Designing a minibinder against a SPOR domain-containing protein

The target is a SPOR domain-containing protein from Bacteroidia.

Target sequence: MQHLKKERQEKAKPEQKEKTYDTGEYTQPANYGDVSMRSEEVEVVRGAIDHKAKYFIILGSFSVEDNANKLVRRLAKQGFAPNILRSPSGMYRVSGYYFNDERAARMEVDAIRKKYPEYDDLWLLIKK

Starting binder sequence: DNDDDDEEDEEELEARLENLEEALERLERGEEISLHLLVQKAGAIAELMREMGRSGVEEFERMVEELKELADAGEREKFIELAKEFIRRIRESQ

Here is the predicted structure of the unmutated complex.
Amino acid sequence: MQHLKKERQEKAKPEQKEKTYDTGEYTQPANYGDVSMRSEEVEVVRGAIDHKAKYFIILGSFSVEDNANKLVRRLAKQGFAPNILRSPSGMYRVSGYYFNDERAARMEVDAIRKKYPEYDDLWLLIKK
Amino acid sequence: DNDDDDEEDEEELEARLENLEEALERLERGEEISLHLLVQKAGAIAELMREMGRSGVEEFERMVEELKELADAGEREKFIELAKEFIRRIRESQ
Repeated sequence: MQHLKKERQEKAKPEQKEKTYDTGEYTQPANYGDVSMRSEEVEVVRGAIDHKAKYFIILGSFSVEDNANKLVRRLAKQGFAPNILRSPSGMYRVSGYYFNDERAARMEVDAIRKKYPEYDDLWLLIKK
Repeated sequence: DNDDDDEEDEEELEARLENLEEALERLERGEEISLHLLVQKAGAIAELMREMGRSGVEEFERMVEELKELADAGEREKFIELAKEFIRRIRESQ
């Protein structure tokens, strides 16, 4: 877990070099935690996803699909509902849950961070 | 690294069932848990069963759609009852 999370974080940094910080740049809603959000035109590669799904909680991103599959298996044992999305840059984004509502997604981000400290670097993908 | 091992799939299925069951118990105790999130847990279970090649998975896929309809309608008590039946029937099919 820690090895995969550490590798995931390093690969995700290029995706965040646009300075989308989770604090200081915008007015924070009162009951939301800080979370990075990015909009991407992604394609579902693994899993059945509701056509209304708009927000995805990303718990890892990998250049090699087999590594994404390994995180999927670990997340499943932890009780998540993992799926894999493919970004325009060819990354495999592993999501733990999806939502059609931003508030619901942010509430679950807070719950995940409290229960699983190892996922405190998660982020929200907005599906174009 | 035994992705072909049916024993790993059965372990995953049971872990997902236990996780859903625990969430339902917390919901029954009055904790705020999204019904739509529970639908996703149930959907992941049905998807795994299809990947495993289990017969009769269409029944459970239909139950997931019914759970979604109940969640959309906010029918909390009916949702919990159907979700428990979903878990029970899957365990009986094992």

All structures and effects on binding described here come from a prediction model, not from experiments.

What does E51D do to the starting design, our first reference? Binder E51, in helix 2, only grazes target R46. Prediction: computed binding stays about level. The shorter aspartate makes no lasting contact, but there was little to lose, and the reference is unchanged.

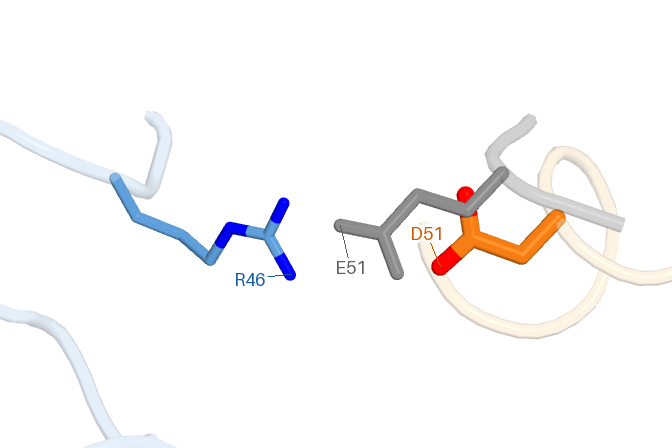
E51D near target R46, with the old side chain in gray, the new one in orange and target residues in blue. Dashes in these pictures mark polar contacts in a single prediction; the description keeps to bonds found in a majority of the models.

What about Q40T? Binder Q40, in helix 2, rests against the target's strand residues Y97 and Y98 and hydrogen bonds to the Y98 backbone. Prediction: the variant is less likely to bind, by the model, and is dropped. No reliable pose emerges. Threonine is probably too short to do both of glutamine's jobs.

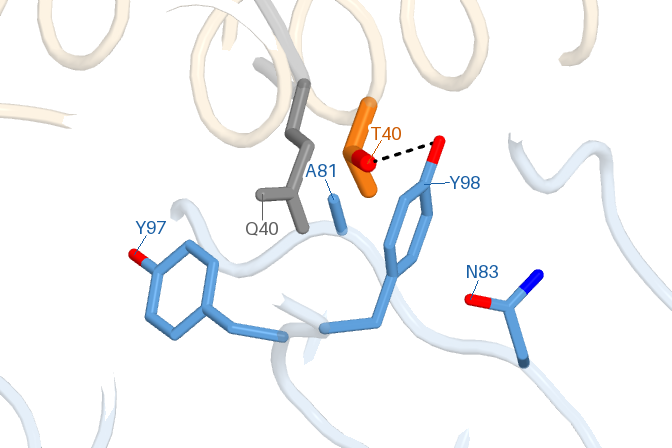
Q40T with target A81, N83, Y97 and Y98.

How does E47Y fare? Binder E47, in helix 2, lies against target G47 and hydrogen bonds to the backbone of target A48. Prediction: the modelled interaction gets stronger, and this variant becomes the reference. The tyrosine finds no stable partner, but the binder shifts. Its E32 forms a salt bridge with target R103, its R16 bonds to the target A76 backbone, and its R26 leaves the like-charged target K115. Binder N19 and K41 lose their contacts with target G79. The gain may therefore come from the new placement.

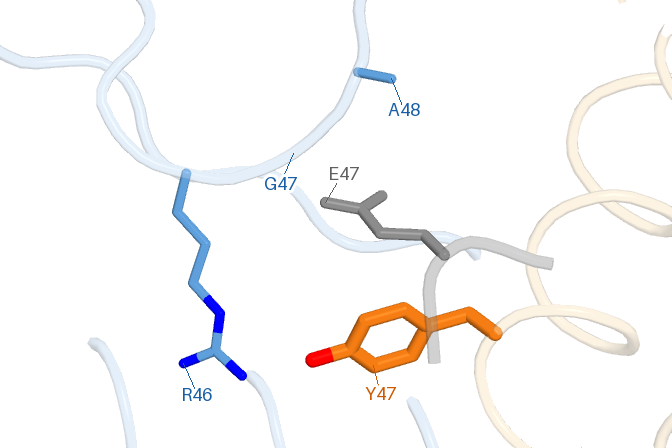
E47Y with target R46, G47 and A48.

What happens with E12V? In the reference, binder E12 in helix 1 only brushes A76 and K77 on a target helix. Prediction: computed binding goes up sharply, and E12V is carried forward. Valine packs against target A76, while binder E8 and E11 settle against target K77. Binder R16 trades its bond to target A76 for contact with target G79. A compact nonpolar side chain plausibly suits alanine's methyl group and lets the helices sit together.

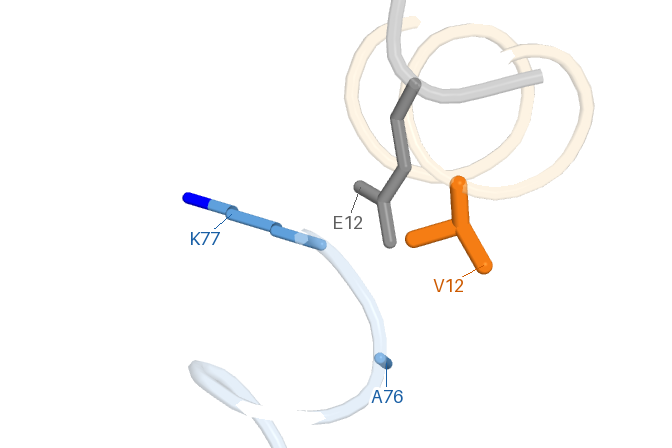
E12V with target A76 and K77.

Does D9N matter? Binder D9, in helix 1, has no regular contact with the target. Prediction: the variant is more likely to bind, by the model, and becomes the reference. Asparagine has no regular partner either, so contacts do not explain the gain. The substitution removes a negative charge from a very acidic stretch, but any benefit from that is a guess.

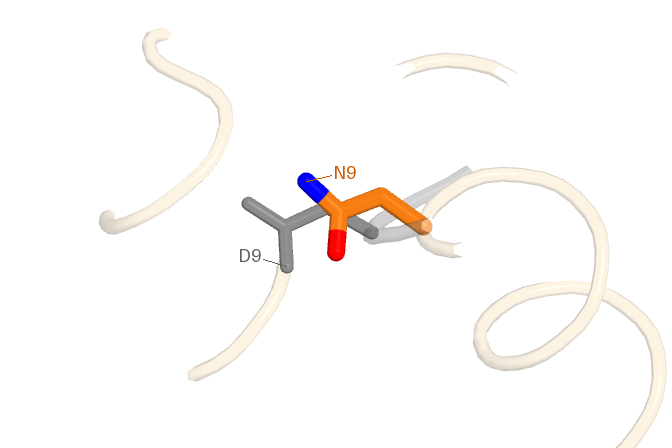
D9N, with no target residue close enough to draw.

What does L37Y do? Binder L37, in helix 2, nestles against target Y97, F99 and E108. Prediction: the modelled interaction gets much weaker, so leucine stays. The model cannot place this variant with confidence. Tyrosine's long, rigid ring may not fit where leucine does.

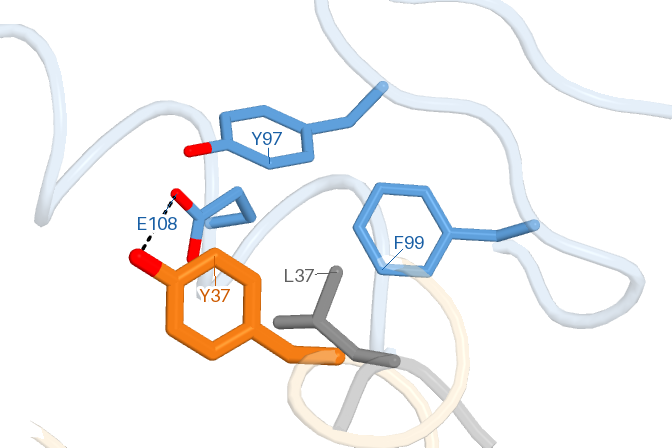
L37Y with target Y97, F99 and E108.

How about Q40N? Binder Q40 still lies against target Y97 and Y98 and bonds to the Y98 backbone. Prediction: computed binding falls steeply, and the reference stands. Asparagine keeps the hydrogen bond but loses the packing. Binder L37 also leaves target Y97, and binder E8 and V12 leave target K77, despite new contacts for binder R16 and Y47. Together with Q40T, this suggests that glutamine's length matters as well as its amide.

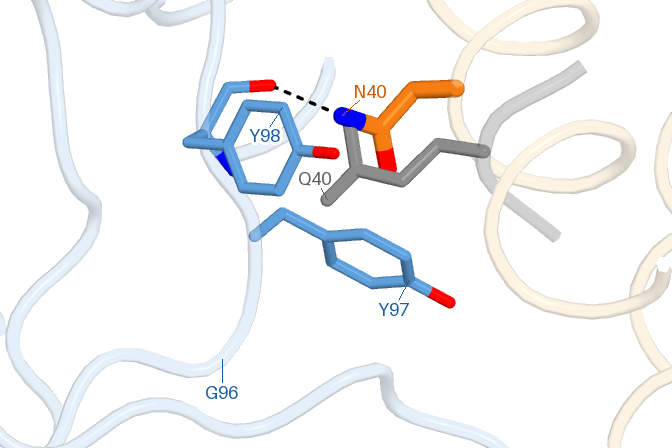
Q40N with target G96, Y97 and Y98.

What comes of A15Y? Binder A15, in helix 1, lightly touches the target from A76 through G79. Prediction: by the model, the variant is far less likely to bind, and it is set aside. Tyrosine only skims target K77 and K115. Binder E11 loses target K77, and binder R16 loses a hydrogen bond to the target F80 backbone. The ring probably hinders the close approach that alanine allows.

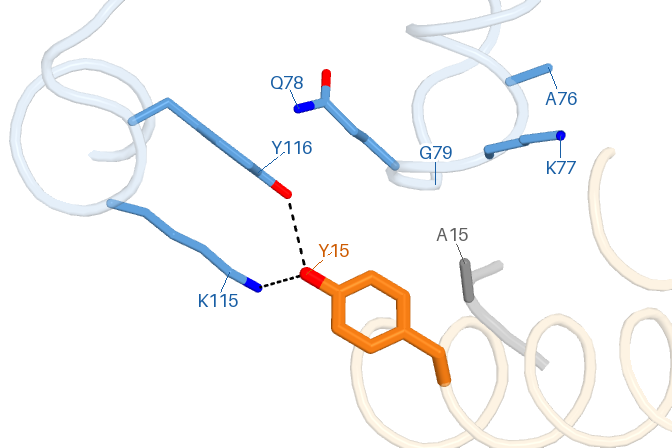
A15Y with target A76, K77, Q78, G79, K115 and Y116.

What is the effect of R16K? Binder R16, in helix 1, lies on the target loop at G79 and bonds to the F80 backbone. Prediction: the modelled interaction weakens, and arginine is retained. Lysine keeps both contacts. Binder E11 slips off target K77, but binder A44 gains target A81 and binder K68 forms a salt bridge with target D50. These mixed changes do not clearly explain the decline.

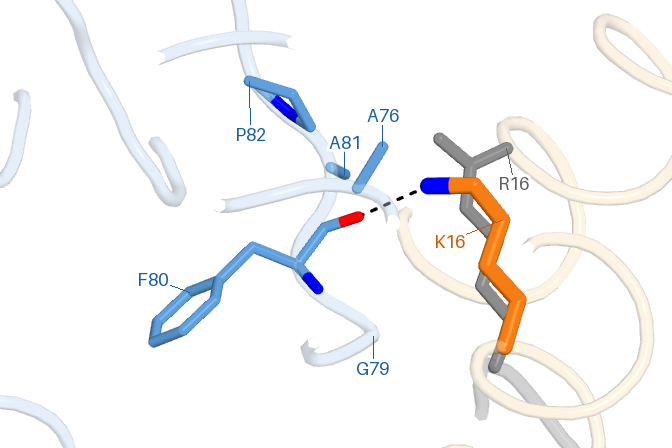
R16K with target A76, G79, F80, A81 and P82.

And V12F? Binder V12 now packs against both target A76 and K77. Prediction: computed binding drops a long way, so valine stays. Phenylalanine keeps only target K77, which binder E8 and E11 both lose, and the bond from binder R16 to target F80 disappears. Being nonpolar seems insufficient here, as the larger ring likely disturbs the fit between the helices.

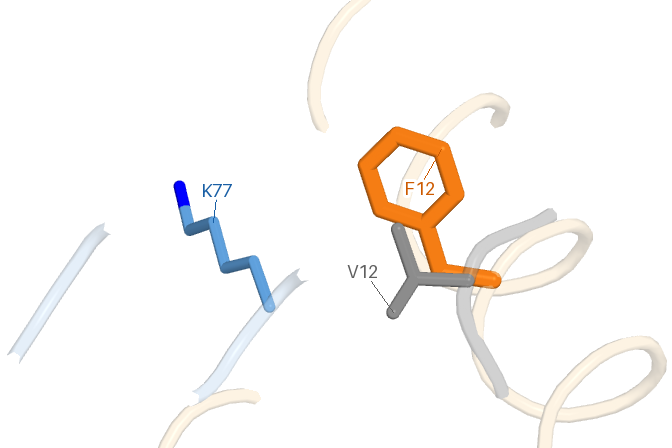
V12F with target K77, the old binder laid onto the new pose.

How does L37D turn out? Binder L37 sits against the target's Y97 and F99 rings and E108. Prediction: the variant is much less likely to bind, by the model, and is discarded. It has no dependable pose. Aspartate would remove nonpolar surface and put a negative charge beside the target's glutamate, both plausible costs.

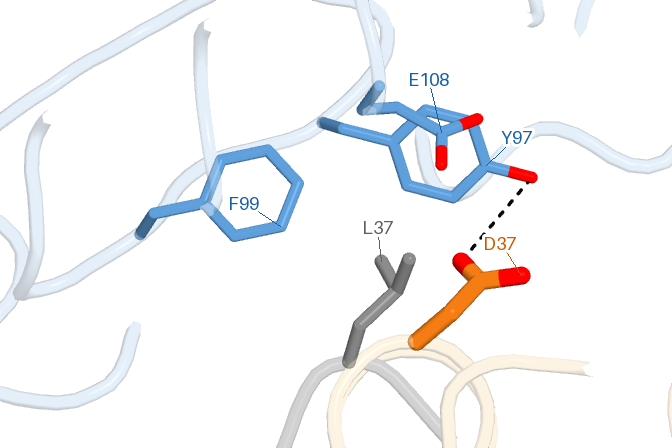
L37D with target Y97, F99 and E108.

What does A15R bring? Binder A15 makes only glancing contact with target A76 through G79. Prediction: the modelled interaction becomes far weaker, and alanine remains. Arginine hydrogen bonds to the target K77 backbone, but binder E11 loses that residue and binder N19 loses a hydrogen bond to target Y97. As with tyrosine, bulk is the likely problem, and a new bond does not make up for it.

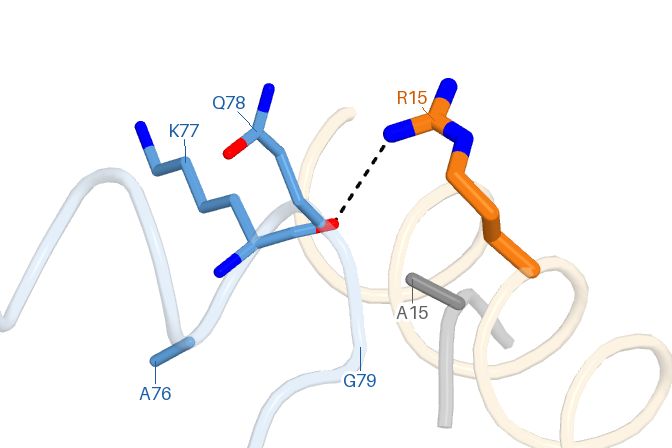
A15R with target A76, K77, Q78 and G79.

What happens with K41M? Binder K41, in helix 2, both packs against target Y97 and hydrogen bonds to it. Prediction: computed binding goes up, making this variant the reference. Methionine keeps the packing without the bond. Binder N19 switches from target Y97 to hydrogen bonds with target K115 and the backbones of Q78 and G79. An uncharged, flexible chain may suit the aromatic ring better, and N19's new partners may also help.

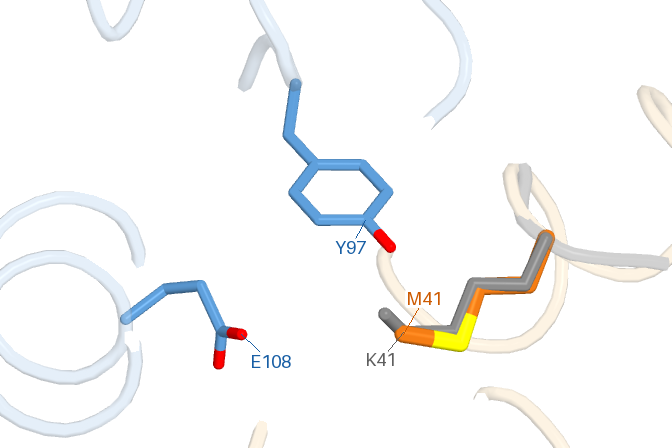
K41M with target Y97 and E108.

Does E8G change anything? Binder E8, in helix 1, forms a salt bridge with target R73 and leans on target K77. Prediction: the variant is about as likely to bind, by the model, and the reference keeps E8. Glycine gives up both contacts, which suggests that this salt bridge contributes little overall.

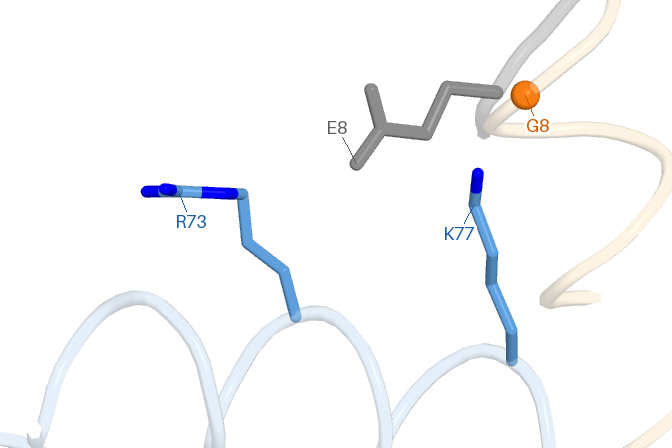
E8G with target R73 and K77.

What about V12E, which restores the starting residue? Binder V12 rests on target A76 and K77. Prediction: the modelled interaction weakens greatly, so valine is kept. Glutamate again only brushes the pair. Binder E8 loses its salt bridge to target R73, and binder E11 leaves target K77. Even beside a lysine, compact nonpolar packing appears more useful than an opposite charge.

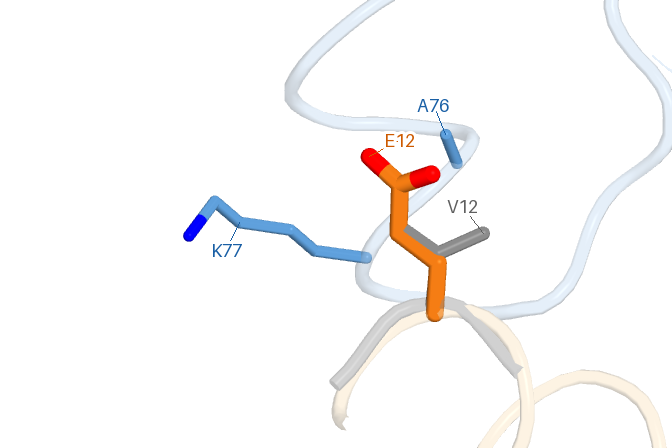
V12E with target A76 and K77.

How does L37I fare? Binder L37 contacts target Y97, F99 and E108. Prediction: computed binding goes down sharply, and the substitution is not kept. Isoleucine holds target Y97 and E108 but misses F99. In helix 1, binder E8 and E11 lose their packing on target K77, and binder V12 loses target A76. The two side chains are isomers, so the site seems to depend on leucine's shape.

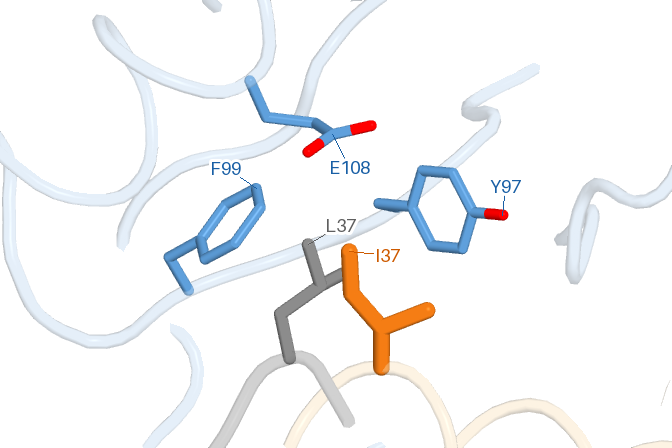
L37I with target Y97, F99 and E108.

What does R16T do? Binder R16 packs against target G79 and bonds to the target F80 backbone. Prediction: the modelled interaction is about as strong as before, and the reference is unchanged. Threonine merely grazes target A76, and the binder shifts. Its E8 packs on target R73, its N9 bonds to target R46, and its E11 forms a salt bridge with target K77. These may offset the loss of arginine's contacts, of binder E8 and V12 packing on target K77, and of binder N19's bond to target Q78.

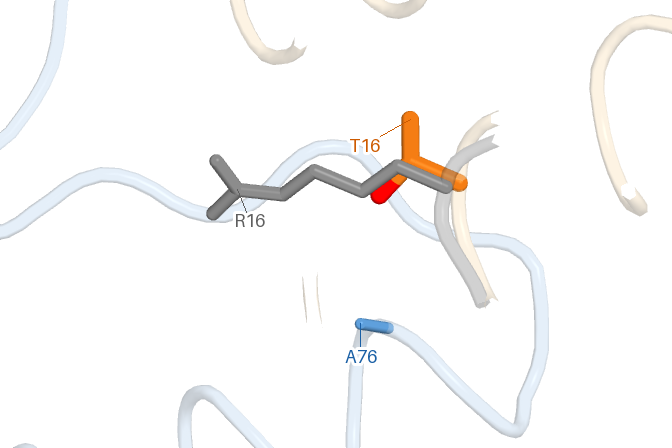
R16T with target A76, the old binder laid onto the new pose.

The best design overall is D9N+E12V+K41M+E47Y. By the model, it is far more likely to bind than the starting design, and its interface is predicted with confidence.

Final binder sequence: DNDDDDEENEEVLEARLENLEEALERLERGEEISLHLLVQMAGAIAYLMREMGRSGVEEFERMVEELKELADAGEREKFIELAKEFIRRIRESQ

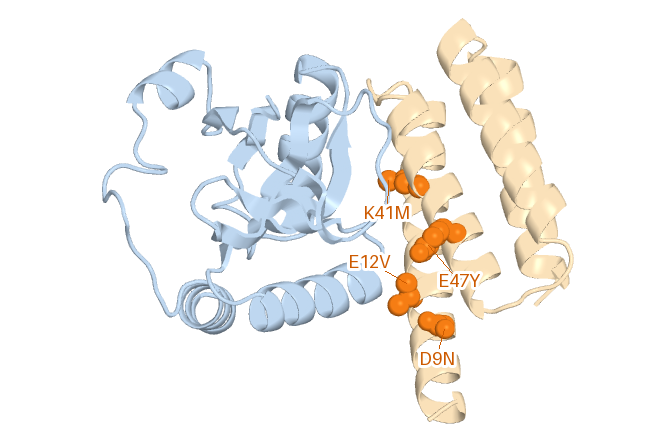
The final complex, with the target in pale blue, the binder in pale orange and side chains that differ from the start as orange spheres.

The predictions favor a close fit at two patches of this target. Against the target's Y97, Y98 and F99 strand, binder helix 2 does best with leucine at 37, glutamine at 40 for both packing and a backbone hydrogen bond, and methionine rather than lysine at 41. Against the target's A76 to F80 stretch, binder helix 1 does best with compact, nonpolar valine at 12 and small alanine at 15, while N19 bonds to the target backbone. At binder position 16, arginine is preferred to lysine, although threonine is tolerated in a shifted pose.

Salt bridges join binder E8, E22, R26 and E32 to target R73, K115, E108 and R103, respectively. Only the E8 bridge is tested directly, and it appears dispensable. The model also favors N9 and Y47 in the binder, though neither has a stable target contact. It advises against bulk at binder positions 12 and 15, glutamate at 12, a shorter side chain at 40, and replacing leucine 37 with a ring, an acid or even isoleucine.